# Side-chain replacements in a minibinder for a DUF4258 protein

The target is a bacterial DUF4258 domain-containing protein.

Target sequence: MTFPVLVQSQLDGLVRLTRERWKHIEEKIQKGERRPDITMITQTLKDPEEIRASNHDPEVHLYYRAYGSRWSVVVIKHDPHGSFVLTAYMADRVKQGGLLWRKS

Starting binder sequence: MTAEEFLSRTVALESKYAGRTTREDVINLFRAILESPGGRSMIRKWAKKFGVTEEEALRFAREVVERN

Co-folded model of the target and the binder:
Amino acid sequence: MTFPVLVQSQLDGLVRLTRERWKHIEEKIQKGERRPDITMITQTLKDPEEIRASNHDPEVHLYYRAYGSRWSVVVIKHDPHGSFVLTAYMADRVKQGGLLWRKS
Amino acid sequence: MTAEEFLSRTVALESKYAGRTTREDVINLFRAILESPGGRSMIRKWAKKFGVTEEEALRFAREVVERN
């Protein structure tokens, strides 16, 4: 796998998934946590159901995409140089943040 | 600024914000950016940060990728 992975996002342009950020997610998967893999992260950034702003950091957006009864959540951060994936996880509900964008 | 200097400073910048980053990672990043429709916007931000023009930054990125 070649890093960083660049993904064209719905609202935030190119988002990079760096080797170190993916390593942290992968380590959680290897410990048994259910987390989005790279395919799901890519899909969630490209074709989310909703995008919300973090209540705690205006430079952080949360991309939500439904997968059955659960949600893939990709958390990105903006920095002066572009956007990158902070983390990703599975959730039972869309809970956080002010709505920035909704599909349809 | 030279293409080598542009590469080195980009490695430092990525390491500071997005986590541990190698020279190979940045070469791959430049290649992906040059192939992507939105990559110009990202290059523009870096050009501004480094005090060079967008055209100079694109040229440096191309040189880095070509030398590989």

Nothing here is measured experimentally; all structures and binding effects are computational predictions.

## Gly38→Ile

Gly38, in the binder's third helix, only grazes the target's Gln8 and Leu14. The Gly38→Ile variant is predicted to bind less avidly than the starting design, which remains the incumbent, the best design so far.

The model finds no reliable placement for the variant. A branched side chain may not fit where glycine has none.

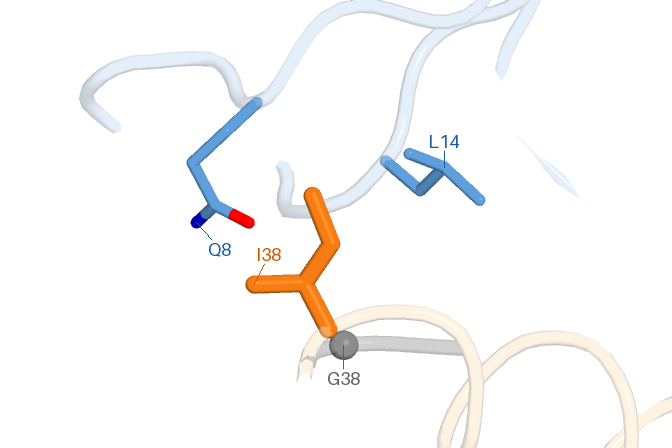
Gly38→Ile near target Gln8 and Leu14, with the old side chain in gray, the new one in orange and target residues in blue. Dashes in these pictures mark polar contacts in a single prediction; only those that persist from model to model count as bonds in the text.

## Gly19→Trp

Gly19 lies in the loop after the binder's first helix and brushes target Glu20. Gly19→Trp yields a binder predicted to grip the target less firmly than the incumbent.

Its bound position is uncertain. Glycine allows backbone angles that other residues resist, so the loop may need that freedom, or may lack room for a large ring.

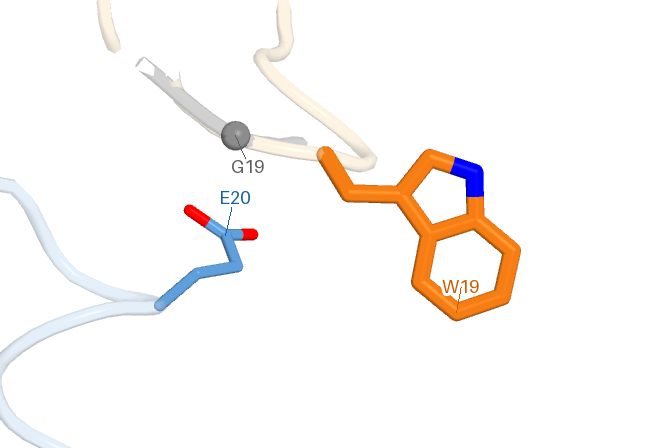
Gly19→Trp near target Glu20.

## Leu13→Gln

Leu13, in the binder's first helix, rests against target His81. The computed binding call for Leu13→Gln is a loss.

No dependable complex emerges. A polar amide is probably a poorer cover for the histidine ring than leucine's hydrocarbon, and it may also weaken the binder's own core.

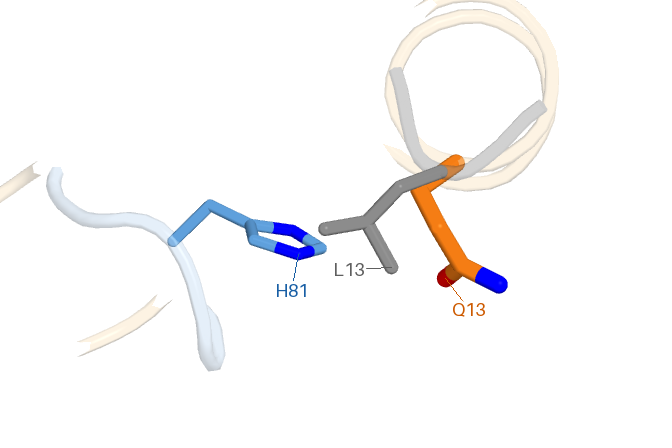
Leu13→Gln near target His81.

## Ala32→Gln

Ala32, in the binder's second helix, touches Leu6 on a target strand. With Ala32→Gln, predicted affinity rises sharply, and this variant becomes the incumbent.

Gln32 keeps the Leu6 contact and adds a hydrogen bond to the backbone of target Pro4. Elsewhere, binder Asn28 bonds to the backbone of target Phe3, and binder Ala18 gains a backbone hydrogen bond with target Arg21. Glutamine seems to suit this spot because its stem can lie against a hydrophobic neighbor while its amide reaches exposed backbone.

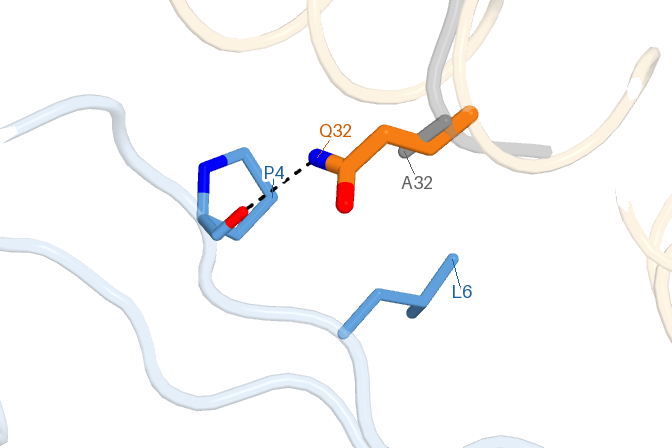
Ala32→Gln near target Pro4 and Leu6.

## Ala18→Gly + Ser36→Trp

Ala18 ends the binder's first helix, where it makes backbone hydrogen bonds with target Thr18 and Arg21 and nestles against Phe84. Binder Ser36, in a loop, has only a faint contact with target Leu14. This variant is expected to bind far less avidly than the incumbent.

Gly18 holds on to Thr18 but loses Arg21 and Phe84, and binder Asn28 loses its bond to Phe3. Trp36 spreads across target Leu6, Val7, Gln8 and Leu14, so added contact does not guarantee a better design. The missing methyl group, the new bulk or both could be responsible.

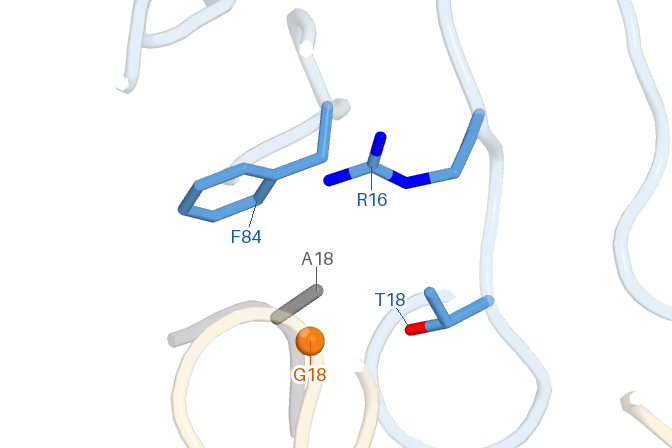
Ala18→Gly near target Arg16, Thr18 and Phe84.

## Ala18→Met

Here binder Ala18 is replaced alone, again starting from its contacts with target Thr18, Arg21 and Phe84. Ala18→Met yields a binder expected to grip much less firmly than the incumbent.

The model cannot settle on a bound arrangement. Backbone hydrogen bonds require a close approach, which methionine's long side chain may obstruct.

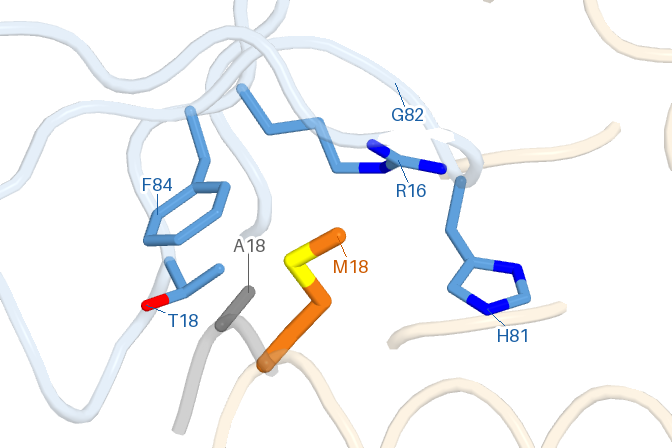
Ala18→Met near target Arg16, Thr18, His81, Gly82 and Phe84.

## Ala18→Leu

Leucine puts a branched hydrocarbon in place of the binder methyl group that meets target Phe84. The predicted binding call for Ala18→Leu is a large loss.

Again there is no trustworthy docking. Leucine and phenylalanine often pair well, so the problem is more likely shape than chemistry.

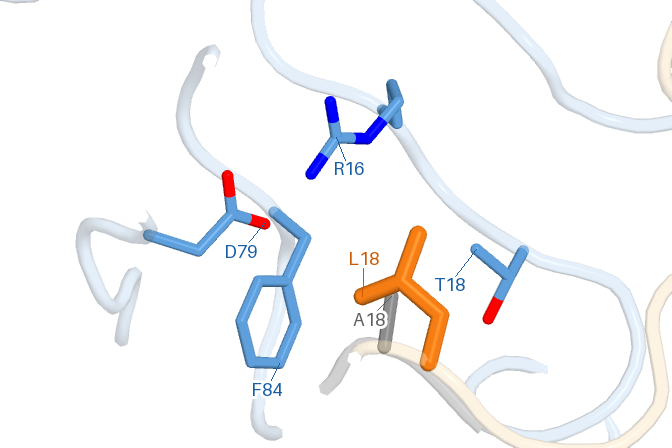
Ala18→Leu near target Arg16, Thr18, Asp79 and Phe84.

## Ala18→Phe + Thr53→Ser

Binder Ala18, beside target Thr18, Arg21 and Phe84, now changes together with Thr53, a binder loop residue with no lasting target contact. With this pair, modelled affinity falls.

Phe18 lies against target Arg16, His81, Gly82 and Phe84 but forfeits the backbone bonds, while Ser53 stays clear of the interface. Binder Tyr17 gains a hydrogen bond to His81 and Gln32 one to the Leu6 backbone, whereas Leu13 and Glu14 lose their packing with His81 and Arg16, respectively. The flat ring appears to find a berth by shifting the first helix, though the serine's share in the result is unknown.

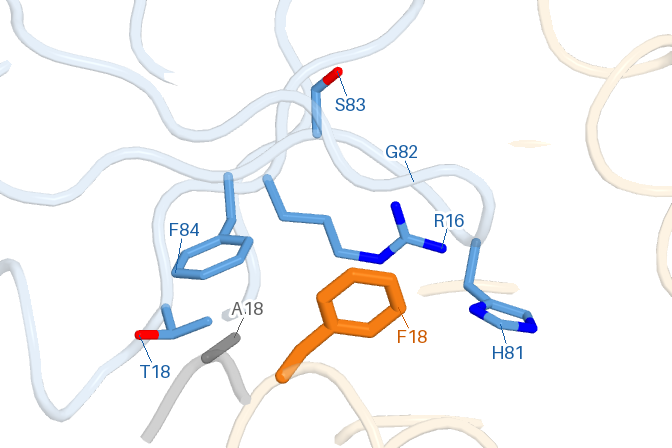
Ala18→Phe near target Arg16, Thr18, His81, Gly82, Ser83 and Phe84.

## Ala18→Gln + Asp25→Gln

Binder Ala18 sits against target Phe84 and bonds to Thr18 and Arg21, while Asp25, in the second helix, forms a salt bridge with target Arg19. The double variant is predicted to bind much less avidly than the incumbent.

It has no convincing bound position. It both lengthens residue 18 and removes the charge that pairs with Arg19, and either could be costly.

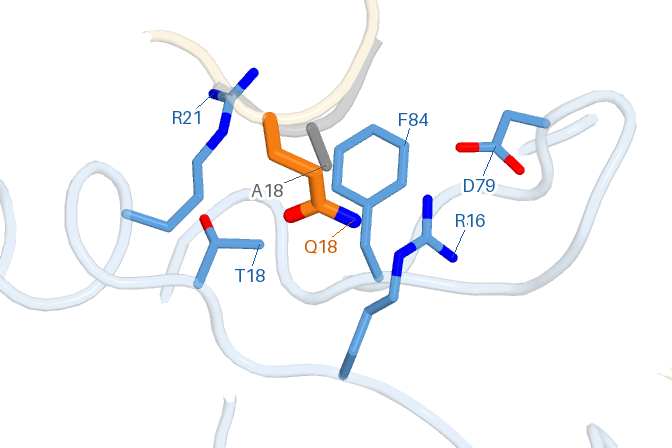
Ala18→Gln, with the variant laid onto the earlier design's pose, near target Arg16, Thr18, Arg21, Asp79 and Phe84.

## Arg20→Asn + Lys49→Thr

Arg20, in the binder's first loop, makes a backbone hydrogen bond with target Glu20. Lys49, in the third helix, has no persistent partner on the target. Together the replacements yield a binder predicted to grip more firmly, and it takes over as incumbent.

Asn20 preserves the backbone bond, and Thr49 both touches and hydrogen-bonds to target His81. Binder Asp25 also meets target Phe3, and binder Glu14 is no longer close to the like-charged target Asp79. Threonine's compact, polar side chain offers a plausible explanation, but neither replacement is tested alone.

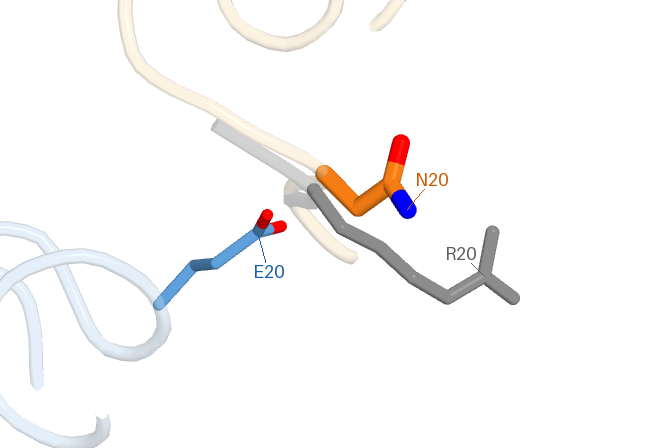
Arg20→Asn near target Glu20.

## Tyr17→His + Leu29→Ala

Tyr17, in the binder's first helix, leans on target Asp79 and Pro80. Leu29, in the second, covers target Pro4 and Leu6. The computed binding call for this pair is a loss.

His17 moves to target His81, and Ala29 reaches only Pro4. Binder Asn20 gains contact with target Glu20 and binder Trp46 bonds to the His81 backbone, without making up the difference. Both new side chains are smaller and less hydrophobic, which probably leaves the target less well covered.

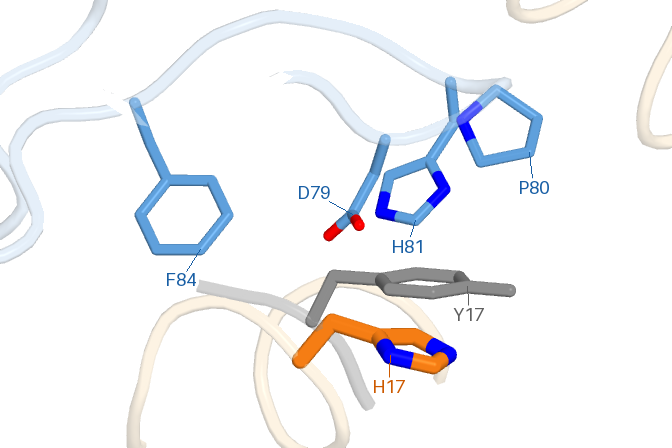
Tyr17→His near target Asp79, Pro80, His81 and Phe84.

## Gly39→Phe + Thr49→Tyr

In the binder's third helix, Gly39 skims target Leu14 and Thr49 hydrogen-bonds to target His81. With these replacements, predicted affinity falls steeply.

Phe39 reaches target Leu6 and Leu14, but Tyr49 trades the His81 interactions for contact with Pro80, and binder Asp25 leaves Phe3. Tyrosine still offers a hydroxyl, but presumably holds it too far out to stand in for threonine's. Crowding from Phe39 may contribute too.

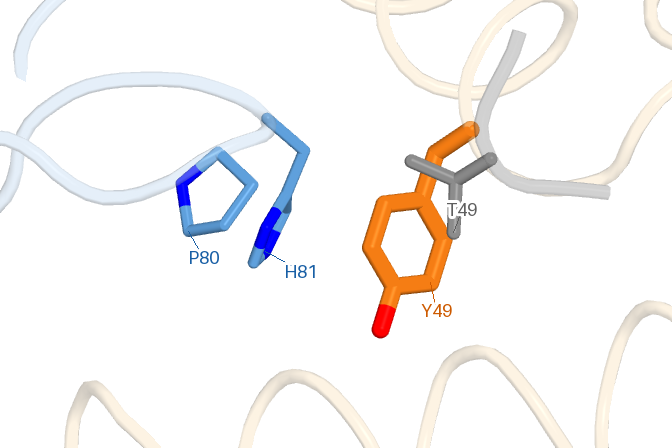
Thr49→Tyr near target Pro80 and His81.

## Glu14→Gly + Leu29→Ser

Glu14, in the binder's first helix, lies along target Arg16 and forms a salt bridge with it. Binder Leu29 contacts target Pro4 and Leu6. This variant is expected to bind far less avidly than the incumbent.

The model gives no secure placement. A charge pair and a hydrophobic contact are removed at once, and glycine can destabilize a helix, so the cause cannot be narrowed to one replacement.

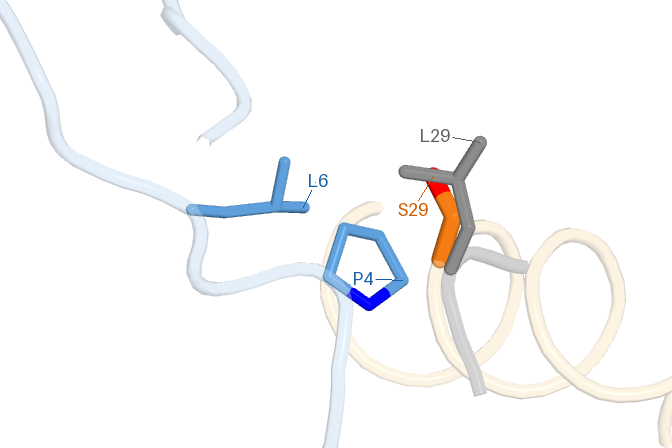
Leu29→Ser near target Pro4 and Leu6.

## Thr10→His

Thr10, in the binder's first helix, makes no consistent contact with the target. Thr10→His yields a binder expected to grip more firmly, and it becomes the incumbent.

His10 reaches target His81, while binder Ile33 meets target Leu6 and binder Met42 meets Gly82. There are costs: binder Ala18 loses its Arg21 bond, Leu29 leaves Leu6, and Glu14 again approaches Asp79. The likely benefit is that a longer, flat side chain spans a gap threonine cannot, helping to enclose His81.

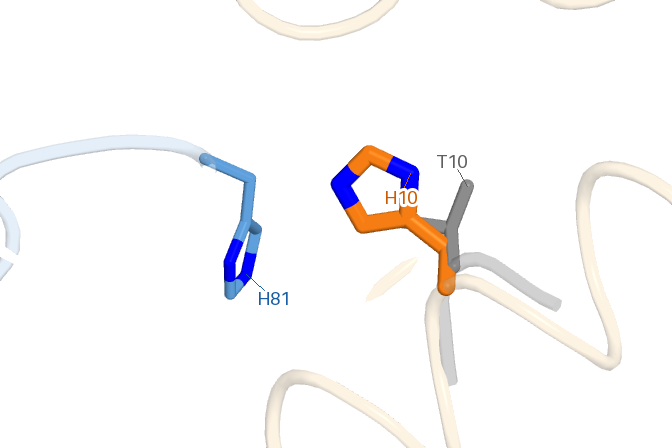
Thr10→His near target His81.

## Gly19→Tyr

The binder's loop residue Gly19 is still just within reach of target Glu20. The predicted binding call for Gly19→Tyr is a heavy loss.

Tyr19 settles against Glu20 and binder Tyr17 gains His81, but neighboring Ala18 loses both its Thr18 bond and its Phe84 contact, and Asp25 loses Phe3. Together with the tryptophan result, this suggests that a large ring here displaces a loop that needs to sit close.

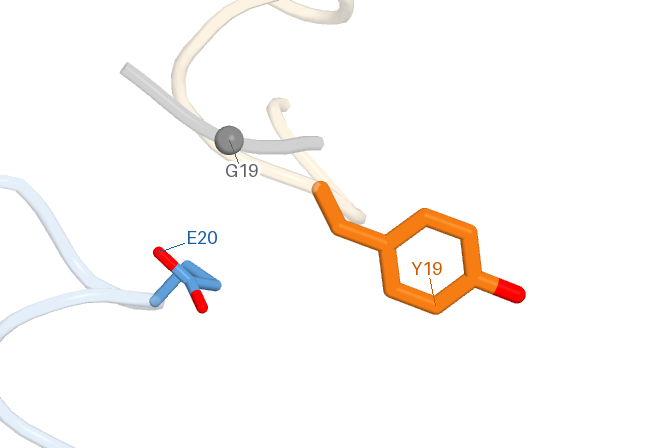
Gly19→Tyr near target Glu20.

## Ala18→Val + Leu29→Tyr

In the incumbent, binder Ala18 bonds to target Thr18 and touches both it and Phe84, while binder Leu29 contacts target Pro4. With this pair, modelled affinity stays about where it was, and the incumbent is kept.

Val18 fits against Thr18, Arg21 and Phe84, with its backbone bond now going to Arg21. Tyr29 extends over target Pro4, Leu6 and Arg16 and bonds to the His81 backbone. Binder Glu14 and Lys45 gain contacts, but Glu14, Asp25 and Asn28 lose packing with target Arg16, Phe3 and Thr2, respectively. Gains and losses may cancel, so neither replacement can be called neutral by itself.

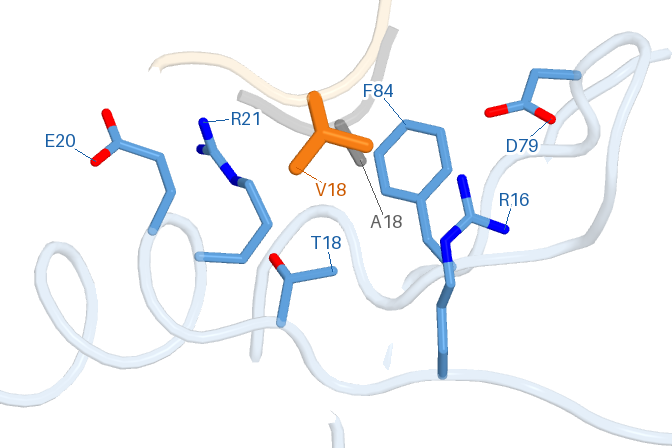
Ala18→Val near target Arg16, Thr18, Glu20, Arg21, Asp79 and Phe84.

## Tyr17→Phe + Thr22→Pro

Binder Tyr17 rests on target Asp79, Pro80 and Phe84, and Thr22, in the binder's first loop, has no stable target contact. This variant is predicted to bind more avidly than the incumbent, and it takes over that role.

Phe17 retains Asp79 and Pro80 but not Phe84, Pro22 meets target Arg19, and binder Lys45 lets go of Pro80. The tyrosine hydroxyl appears dispensable, and proline may stiffen the loop in a useful shape. Their separate contributions are unknown.

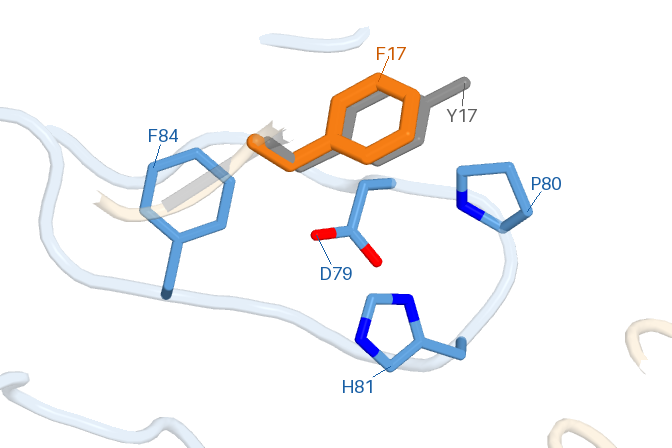
Tyr17→Phe near target Asp79, Pro80, His81 and Phe84.

## Lys45→Phe + Thr49→Ala

Lys45 and Thr49, in the binder's third helix, both flank target His81, and Thr49 now hydrogen-bonds to the backbone of target Pro80. The replacements yield a binder predicted to grip less firmly than the incumbent.

Phe45 maintains contact with His81, but Ala49 scarcely reaches Pro80 or His81. Losing the threonine hydroxyl is a plausible cause, although Phe45 may share responsibility.

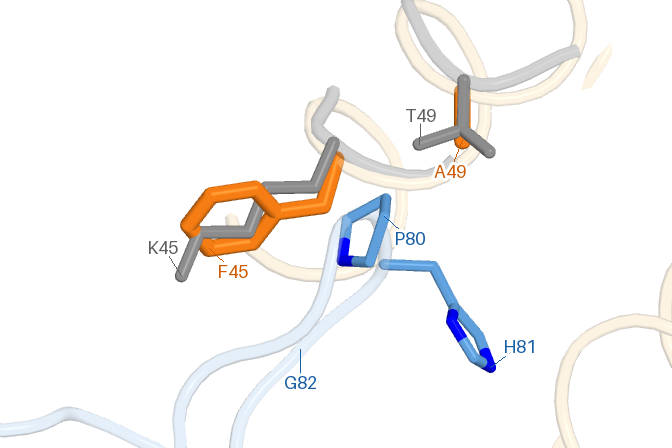
Lys45→Phe + Thr49→Ala near target Pro80, His81 and Gly82.

## The best design and what the target wants

The overall best carries Thr10→His + Tyr17→Phe + Arg20→Asn + Thr22→Pro + Ala32→Gln + Lys49→Thr. It is predicted to bind far better than the starting design, with a confidently modelled interface.

Final binder sequence: MTAEEFLSRHVALESKFAGNTPREDVINLFRQILESPGGRSMIRKWAKTFGVTEEEALRFAREVVERN

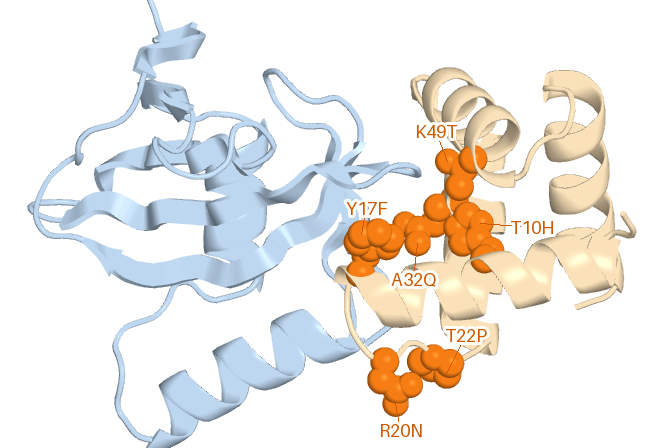
The whole final complex, with the target in pale blue, the binder in pale orange and side chains that differ from the start as orange spheres.

The predictions favor surrounding the target's His81 loop. Binder His10, Leu13, Lys45, Trp46 and Thr49 gather around the histidine, Phe17 covers target Asp79 and Pro80, and Met42 covers Leu14 and Gly82. The preferred side chains are histidine at 10, hydrophobic ones at 13 and 17, and a short hydrogen-bonding one at 49, though the evidence for 17 and 49 comes from paired replacements.

Along target Thr2 to Leu6, they favor amides that reach backbone, binder Asn28 and especially Gln32, beside hydrophobic residues at 29 and 33. Acidic binder residues at 14 and 25 complement target Arg16 and Arg19, and variants that remove either alongside another replacement fare much worse.

Near target Thr18, Glu20 and Phe84, the predictions favor a close fit: alanine at binder position 18, perhaps valine with Tyr29, and glycine at 19, followed by Asn20 and Pro22. They disfavor long side chains at 18, large rings at 19, glutamine at 13 and isoleucine at 38. Bulk at 36 or 39 also warrants caution, since it adds contact but appears only in variants predicted to bind far more weakly.